Interviewer: The target is a DUF6265 domain-containing protein from Sphingomonas.

Its sequence: MRFAVAMAGLLAVAALPARAQDAASLGWLSGNWHFEAPDRRWTAEWWTEPMGGMLMGGSVTGIGGQADFFEHARIAADADGTLTYFAMPRGQAAVPFRLVRADKGEAMFENAANDFPQRIHYRREGDTLVATISTLDGARVERWHYRRR

The starting minibinder: PRVYSPEDQYYFELLKDKDFEFTDEEIKKMPTDALRAFLYILAELRRNADPEEYEKYQEQFERLLEEYEKRAAR

Structure prediction before any mutation:
């Protein structure tokens, strides 16, 4: 009886790490983010504060005074509890990217079955946010060096 | 960031082909949102291009940008 109770307690503690990655831990991603590129190209990306286990976000890309691309997004737990980045480029069906790594000011989401990207990575340092998309092997990479507004 | 749709990924591979070139008629007839999408893709290809491919992507970018700006000047 004493040994069985102690073993049950240890098993419960071992299950806690799987729950450490919730939406509230991504509050550092919230804000309005802006990137200027050569030739008058630009991207604006935004994320809400975490609200009820979810962050809502999206992006708009354009040239000069005109937008040409938009994406809706959300970050929320999937059915199995894994924090998942859902991307809806041009309002199309959601493409899920599951969280595979998180640290202070950093999050990495992956979908090996997607054509491009297969990885979405964010790193924040102060008023800068670097968003990187890539293939899993890193052979193809696109990057935004955002500034907060 | 930007997740590529299947159509955008197809166009990325098409424009990456060193033998591909838009005709003048294709540029004139394409919808304006297609022009902007191709300009984005060409800029990304240009960023990573070696010197030989850079000139190709830049020339195509300039041809499409000229048409885009012509339409925007209305």
């Amino acid at each position: 009886m004493r040994f069985a109770v102690a073993m049950a307690g240890l098993l419960a503690v071992a299950a806690l790490p799987a729950r450490a990655q919730d939406a509230a831990s991504l509050g550092w991603l919230s804000g309005n983010w802006h990137f200027e590129a050569p030739d008058r190209r630009w991207t604006a990306e935004w994320w809400t504060e975490p609200m009820g286990g979810m962050l809502m976000g999206g992006s708009v890309t354009g040239i000069g005074g005109q937008a040409d691309f938009f994406e809706h997004a959300r970050i929320a737990a999937d059915a199995d509890g894994t924090l998942t980045y859902f991307a809806m480029p041009r309002g199309q069906a959601a493409v899920p990217f599951r969280l595979v790594r998180a640290d202070k000011g950093e999050a990495m989401f992956e979908n090996a079955a997607n054509d491009f990207p297969q990885r979405i990575h964010y790193r924040r340092e102060g008023d800068t946010l670097v968003a990187t998309i890539s293939t899993l092997d890193g052979a193809r990479v696109e990057r935004w060096h955002y500034r907060r507004r | 960031p930007r997740v590529y749709s299947p159509e955008d990924q197809y166009y990325f591979e098409l424009l990456k082909d060193k033998d591909f070139e838009f005709t003048d008629e294709e540029i004139k007839k394409m919808p304006t949102d297609a022009l902007r999408a191709f300009l984005y893709i060409l800029a990304e290809l240009r960023r990573n291009a070696d010197p030989e491919e850079y000139e190709k992507y830049q020339e195509q970018f300039e041809r499409l940008l000229e048409e885009y700006e012509k339409r925007a000047a209305r």

Designer: Every structure and effect described here comes from a prediction model, with no measurement of binding behind it.

Interviewer: The first mutant is V3M/S5E/Q9R. What do the original residues touch?

Designer: In the binder's N-terminal loop, Val3 rests against the target's Glu71, Ala87, Pro89, Phe97 and Pro117, and Ser5 grazes its Gln92. Gln9, in helix 1, hydrogen-bonds to target Arg140. The mutant is far less likely to bind, by the model, and has no reliable placement. Crowding at position 3 or repulsion from Arg140 could contribute, but the substitutions cannot be separated.

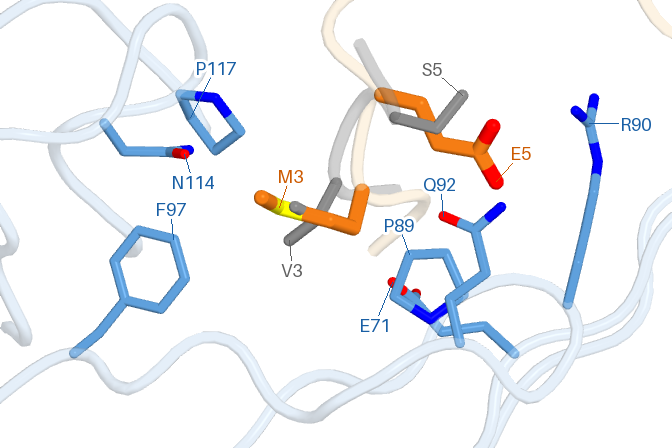
V3M and S5E near target Glu71, Pro89, Gln92 and Phe97, with old side chains gray, new ones orange and target residues blue. Dashes in these pictures mark polar contacts in a single prediction; the text counts only contacts that most of the models share.

Interviewer: What about R2M?

Designer: Binder Arg2 lies against the target's Phe69 and Trp144, near its like-charged Arg90. Methionine is predicted to be very damaging, leaving no trustworthy pose. Arginine's flat, charged tip may suit those aromatic rings enough to outweigh any repulsion.

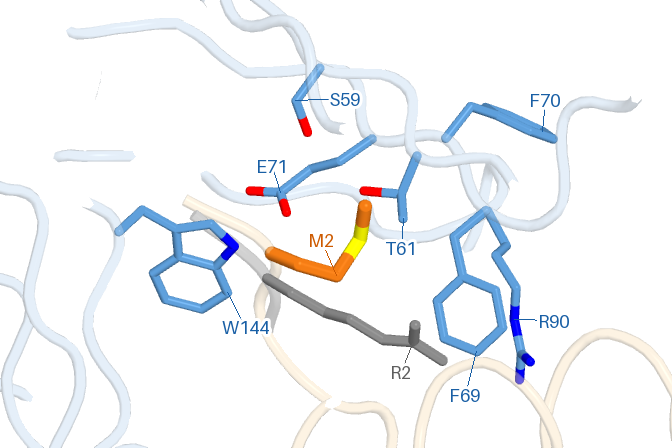
R2M with target Phe69, Glu71, Arg90 and Trp144.

Interviewer: And S5T?

Designer: Binder Ser5 only brushes target Gln92. This mutant is predicted to bind more tightly and becomes the parent sequence. Threonine reaches the target's Pro89, Arg90 and Gln92, so its extra methyl group probably fills space beside that loop.

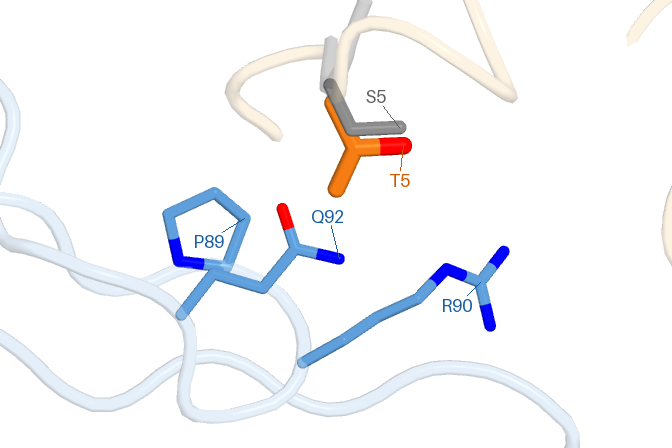
S5T beside target Pro89, Arg90 and Gln92.

Interviewer: How does E44A fare?

Designer: Glu44, in binder helix 3, touches target Glu142, another negative charge. Alanine is predicted to be tolerated, with no real gain, so the parent sequence stays. It still touches Glu142. Binder Asn48 gains a hydrogen bond to the target's Val141 backbone while binder Asp8 loses its salt bridge to target Arg90, changes that may offset each other.

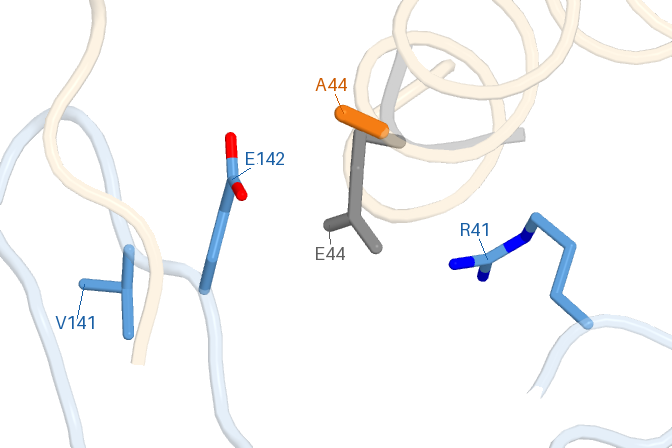
E44A with target Arg41, Val141 and Glu142.

Interviewer: What happens at the very tip, with P1I?

Designer: Binder Pro1 sits among the target's Ile120, Tyr122, Ala131, Ile133 and Trp144, its backbone bonded to target Ser59. Isoleucine is predicted to be advantageous and joins Thr5 in the parent sequence. It trades Ala131 for Tyr85 and adds backbone hydrogen bonds to the target's Glu45 and Tyr146. A branched hydrocarbon likely suits this greasy pocket, and opening the proline ring may free the terminal amine for bonding.

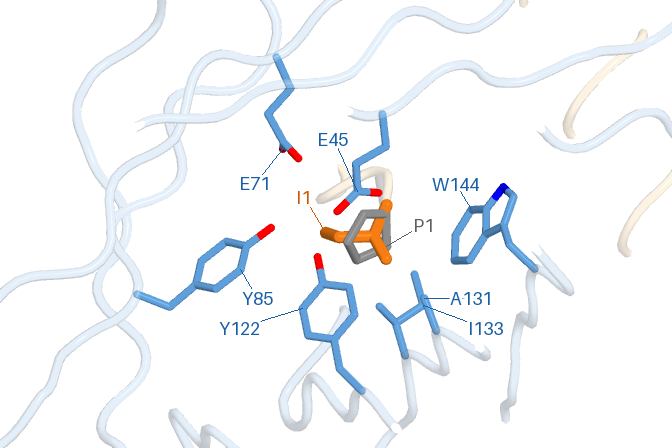
P1I among target Glu45, Tyr85, Tyr122, Ile133 and Trp144.

Interviewer: Next is Y4S/Y40H/K56R.

Designer: Binder Tyr4 lies against the target's Phe116 and hydrogen-bonds to its Arg140 and Glu142. Tyr40, in helix 3, also bonds to Glu142, while Lys56 in helix 4 has no lasting contact. The model has this mutant binding much more weakly. Ser4 keeps only Phe116, His40 switches its bond to target Asp68, and Arg56 stays uninvolved. Losing both tyrosine bonds to Glu142 is a plausible cause, though neither is isolated here.

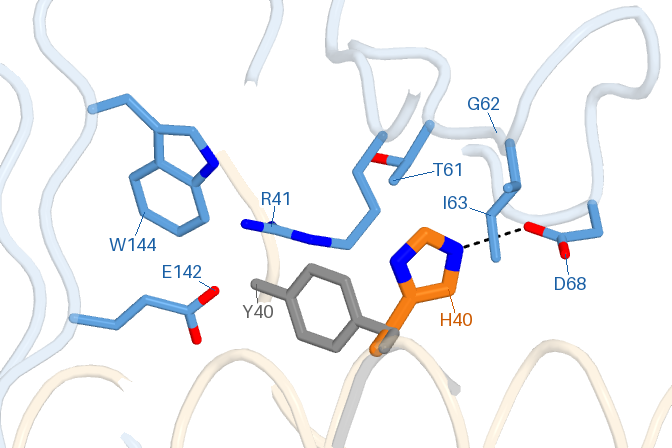
Y40H with target Thr61, Ile63, Asp68 and Glu142.

Interviewer: What of I1H/R36Y/E69D?

Designer: Binder Ile1 occupies the hydrophobic pocket. Arg36, in helix 3, lies along the target's Ile63, Gln66 and Asp68 and bonds to its Ala67 backbone. Glu69, in helix 4, pairs with target Arg40. Binding becomes far less likely by the model, which cannot place the mutant with confidence. Polar histidine may suit the pocket poorly, but either other substitution could share the blame.

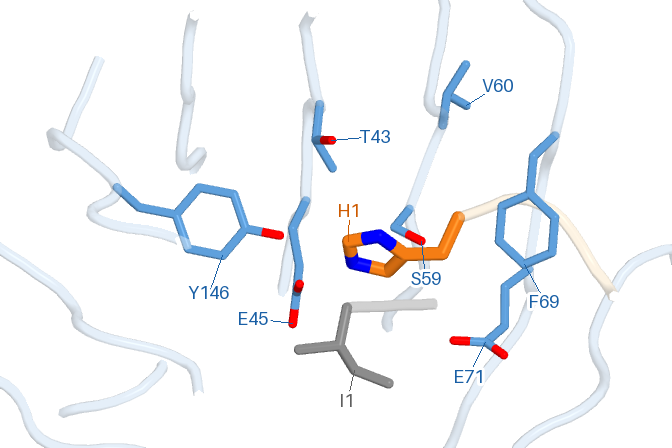
I1H, overlaid on the parent pose, near target Glu45, Ser59, Glu71 and Tyr146.

Interviewer: And L39I/E44F/E69D?

Designer: Binder Leu39, in helix 3, touches target Ile63, while binder Glu44 and Glu69 meet the target's Glu142 and Arg40, respectively. The combination is predicted to bind more weakly. All those contacts survive, and Phe44 even reaches target Trp144, so the contacts do not explain the decline.

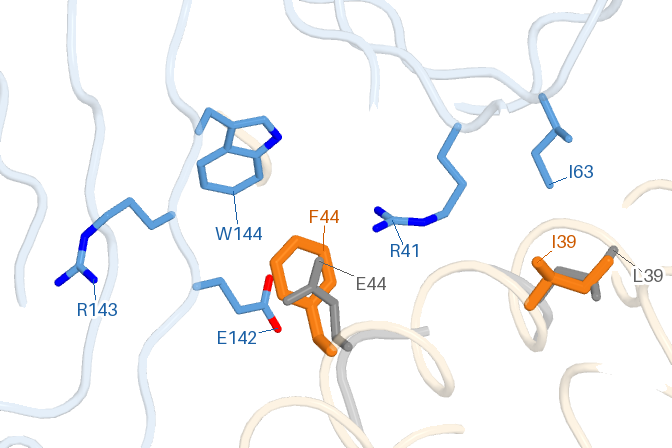
E44F and L39I with target Ile63, Glu142 and Trp144.

Interviewer: What does R36M do?

Designer: It replaces the binder arginine that runs along target Ile63, Gln66 and Asp68 and bonds to the Ala67 backbone. Predicted binding is about unchanged, and the parent sequence keeps arginine. Methionine gives up the hydrogen bond but covers the same stretch plus target Gly62, suggesting that a long, flexible side chain serves here without a charge.

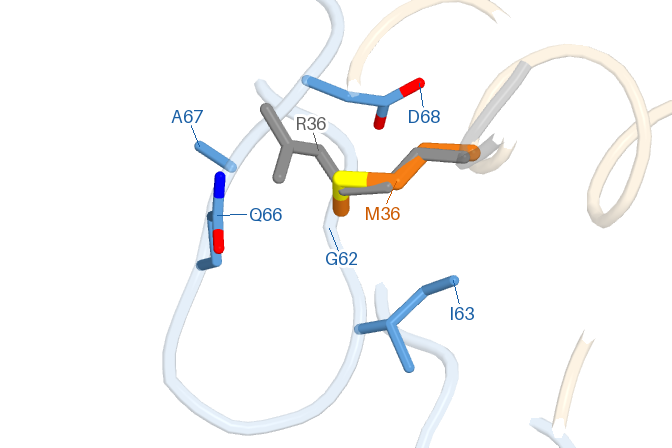
R36M along target Gly62, Ile63, Gln66, Ala67 and Asp68.

Interviewer: Back at position 44, how about E44Q?

Designer: This neutralizes the binder glutamate beside target Glu142 while preserving its size. It is predicted to be damaging. Glutamine still touches Glu142, but binder Tyr4 loses its bond to target Arg140, and binder Thr5 and Arg36 also shed contacts. Those losses may matter. Given the alanine result too, simply removing this like charge seems to offer nothing.

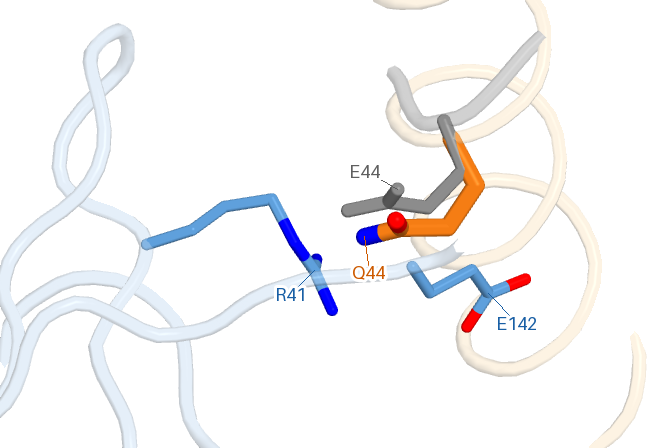
E44Q with target Arg41 and Glu142.

Interviewer: Moving to helix 1, what about F12L?

Designer: Binder Phe12 rests against target Arg140. With leucine, the design is predicted to bind more weakly. Leucine still touches Arg140, but binder Gln9 loses its hydrogen bond to that residue, and the salt bridge from binder Asp8 to target Arg90 goes too. An aromatic face may hold the arginine in place better than an aliphatic group.

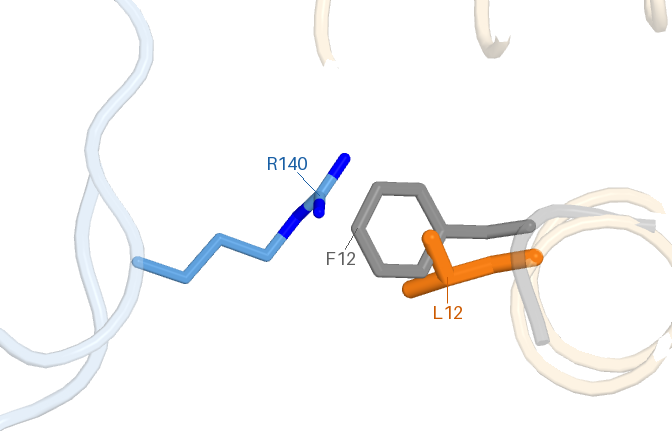
F12L beside target Arg140.

Interviewer: And a polar residue there, F12Q?

Designer: That puts an amide where the binder's ring meets target Arg140. The mutant is less likely to bind, by the model. Glutamine keeps the contact, yet the binder's Asp8 and Thr5 let go of target Arg90, and its Arg2 leaves target Trp144. Again, the missing ring is the likely cause.

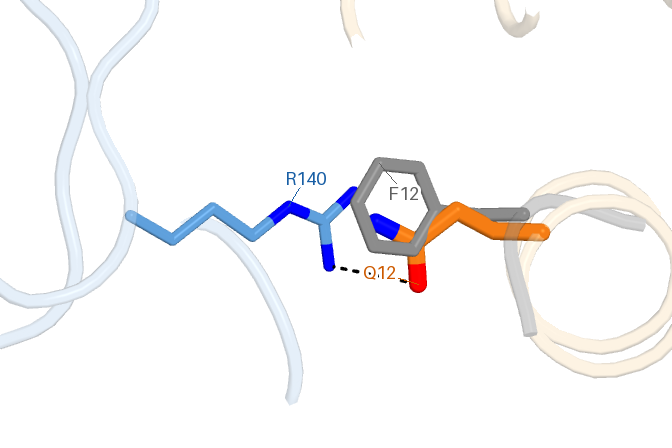
F12Q beside target Arg140.

Interviewer: Then F12Y?

Designer: It adds a hydroxyl to the binder ring facing target Arg140. The substitution is predicted to be tolerated, without improving on phenylalanine, which stays. The contact is preserved, consistent with a preference for an aromatic ring against the arginine's positive charge.

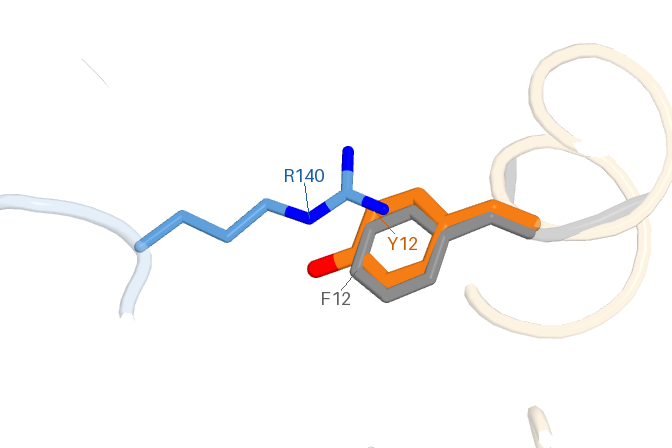
F12Y beside target Arg140.

Interviewer: What about Y68F?

Designer: Tyr68, in binder helix 4, touches target Ile63 and hydrogen-bonds to its backbone. Weaker binding is predicted for the mutant. Phenylalanine keeps the touch but cannot make the bond, so the hydroxyl probably helps secure this helix.

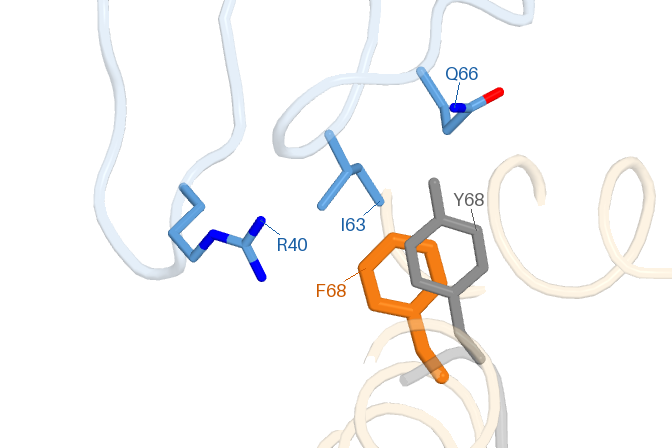
Y68F with target Arg40, Ile63 and Gln66.

Interviewer: How does D8R turn out?

Designer: Asp8, in binder helix 1, forms a salt bridge with target Arg90. Reversing its charge is predicted to be severely damaging, and no dependable complex emerges. Most likely the attraction turns into repulsion, in a region where binder Arg2 already sits near Arg90.

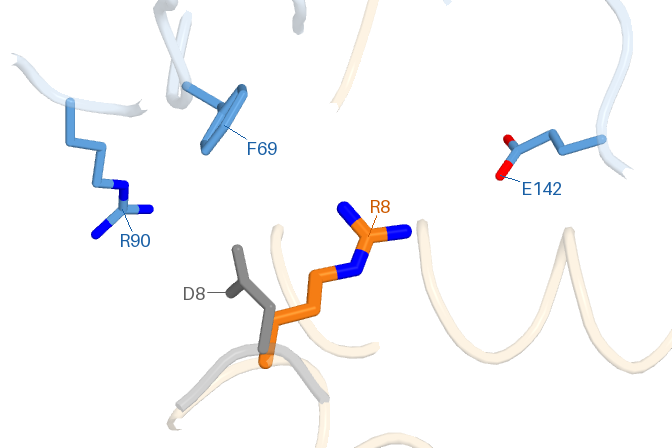
D8R with target Phe69, Arg90 and Glu142.

Interviewer: Next comes R2I/V3H/E44K.

Designer: In the parent sequence, Arg2 touches the target's Phe69 and Trp144 and pairs with its Asp68. Binder Val3 sits by target Pro89 and Phe97, and binder Glu44 by target Glu142. This mutant is predicted to bind far more weakly. The pose shifts: Ile2 takes over much of valine's site, His3 moves to the target's Ile133 and Trp144, and Ile1 loses its backbone bonds to target Glu45 and Ser59. Lys44 does form a salt bridge with Glu142, but that apparently cannot make up for the displaced loop.

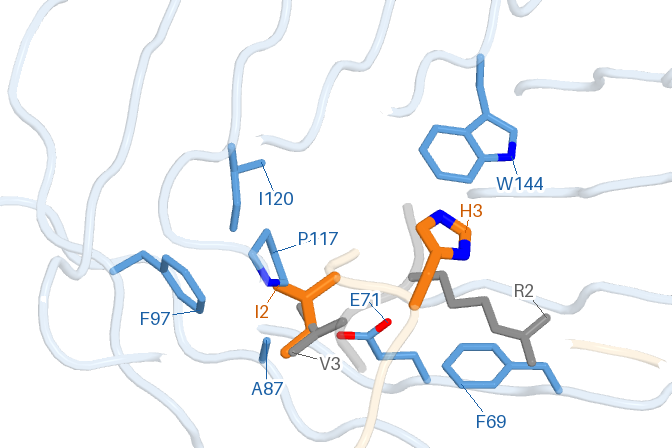
R2I and V3H among target Phe69, Glu71, Phe97, Pro117 and Trp144.

Interviewer: What about R36M/L65Y/A72E?

Designer: Binder Arg36 lies along the target strand bearing Ile63, while Leu65 and Ala72, in binder helix 4, have no persistent target contacts. The set is predicted to be advantageous, and all three substitutions enter the parent sequence. Met36 covers target Gly62, Ile63 and Gln66 through Asp68. Tyr65 hydrogen-bonds to the target's Asp39 backbone, and Glu72 pairs with its Arg40 and bonds to its Gly65 backbone. Since R36M alone changed little, the new helix 4 contacts probably supply the gain, though their shares are unknown.

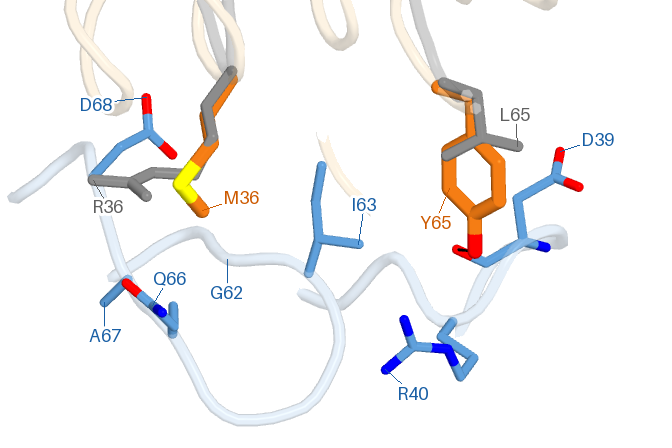
R36M and L65Y with target Asp39, Arg40, Ile63 and Asp68.

Interviewer: And Y4S by itself?

Designer: Binder Tyr4 contacts the target's Phe116, Arg140 and Glu142, hydrogen-bonding to all three. By the model, serine makes binding much less likely. The backbone bond to Phe116 remains, but the other two residues are out of reach, and binder Tyr40 also loses its bond to Glu142. The tyrosine appears to organize this patch, and its loss could account for much of the earlier Y4S/Y40H/K56R result.

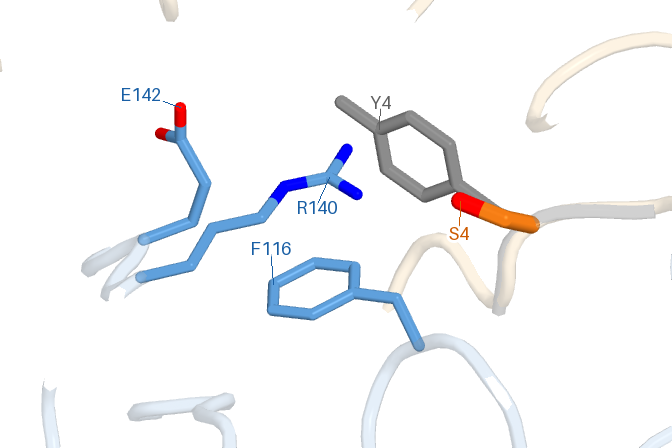
Y4S with target Phe116, Arg140 and Glu142.

Interviewer: What does F12Y do in this parent sequence?

Designer: Binder Phe12 still rests on target Arg140. Once more, predicted binding hardly moves, and phenylalanine is retained. Tyrosine keeps the contact, so the ring seems to be what counts, although binder Glu69 loses its salt bridge to target Arg40.

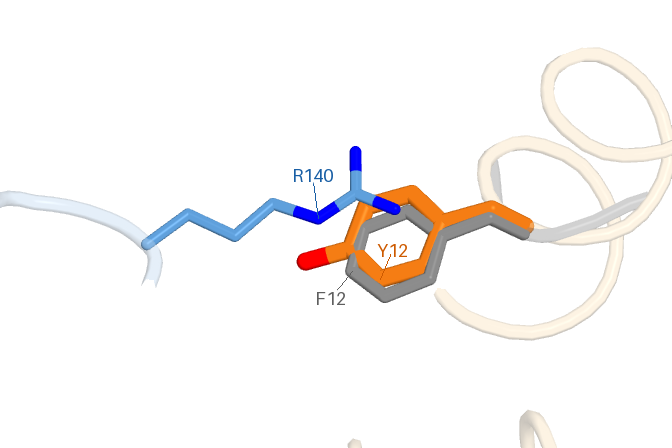
F12Y next to target Arg140.

Interviewer: Which design comes out best overall?

Designer: The one carrying P1I/S5T/R36M/L65Y/A72E. It is predicted to bind far more tightly than the starting design, and its interface is modelled with confidence.

Its sequence: IRVYTPEDQYYFELLKDKDFEFTDEEIKKMPTDALMAFLYILAELRRNADPEEYEKYQEQFERLYEEYEKREAR

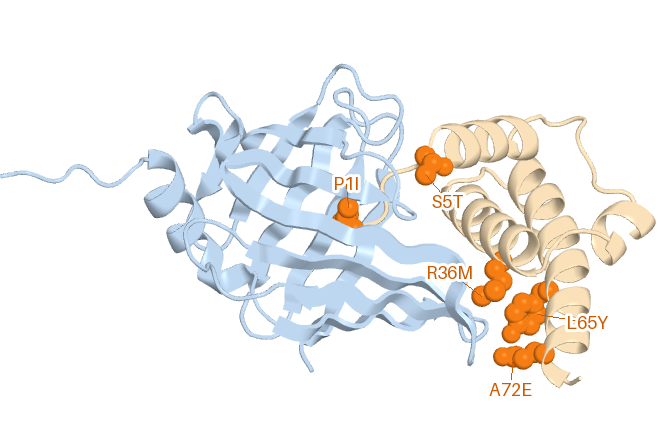
The final complex, with the target pale blue, the binder pale orange and side chains that differ from the start as orange spheres.

Interviewer: What does this target want from a binder?

Designer: The predictions favor a closely fitted N-terminal loop. That means isoleucine at position 1 in the hydrophobic pocket, arginine at 2 against target Phe69 and Trp144, tyrosine at 4 reaching target Arg140 and Glu142, and threonine at 5. Valine at 3 looks worth keeping, though it was only changed alongside other residues. Binder helix 1 should offer aspartate at 8 to target Arg90 and an aromatic ring at 12 to target Arg140.

Farther along the binder, position 36 accepts arginine or methionine, and tyrosine at 40 bonds to target Glu142. Helix 4 does best with tyrosines at 65 and 68 bonding to target backbone, and glutamates at 69 and 72 facing target Arg40.

The predictions argue against a positive charge at 8, serine at 4, loss of the ring at 12 or removal of the hydroxyl at 68. They also discourage neutralizing a residue merely because a like charge is near: methionine at 2 and glutamine at 44 both lower predicted binding.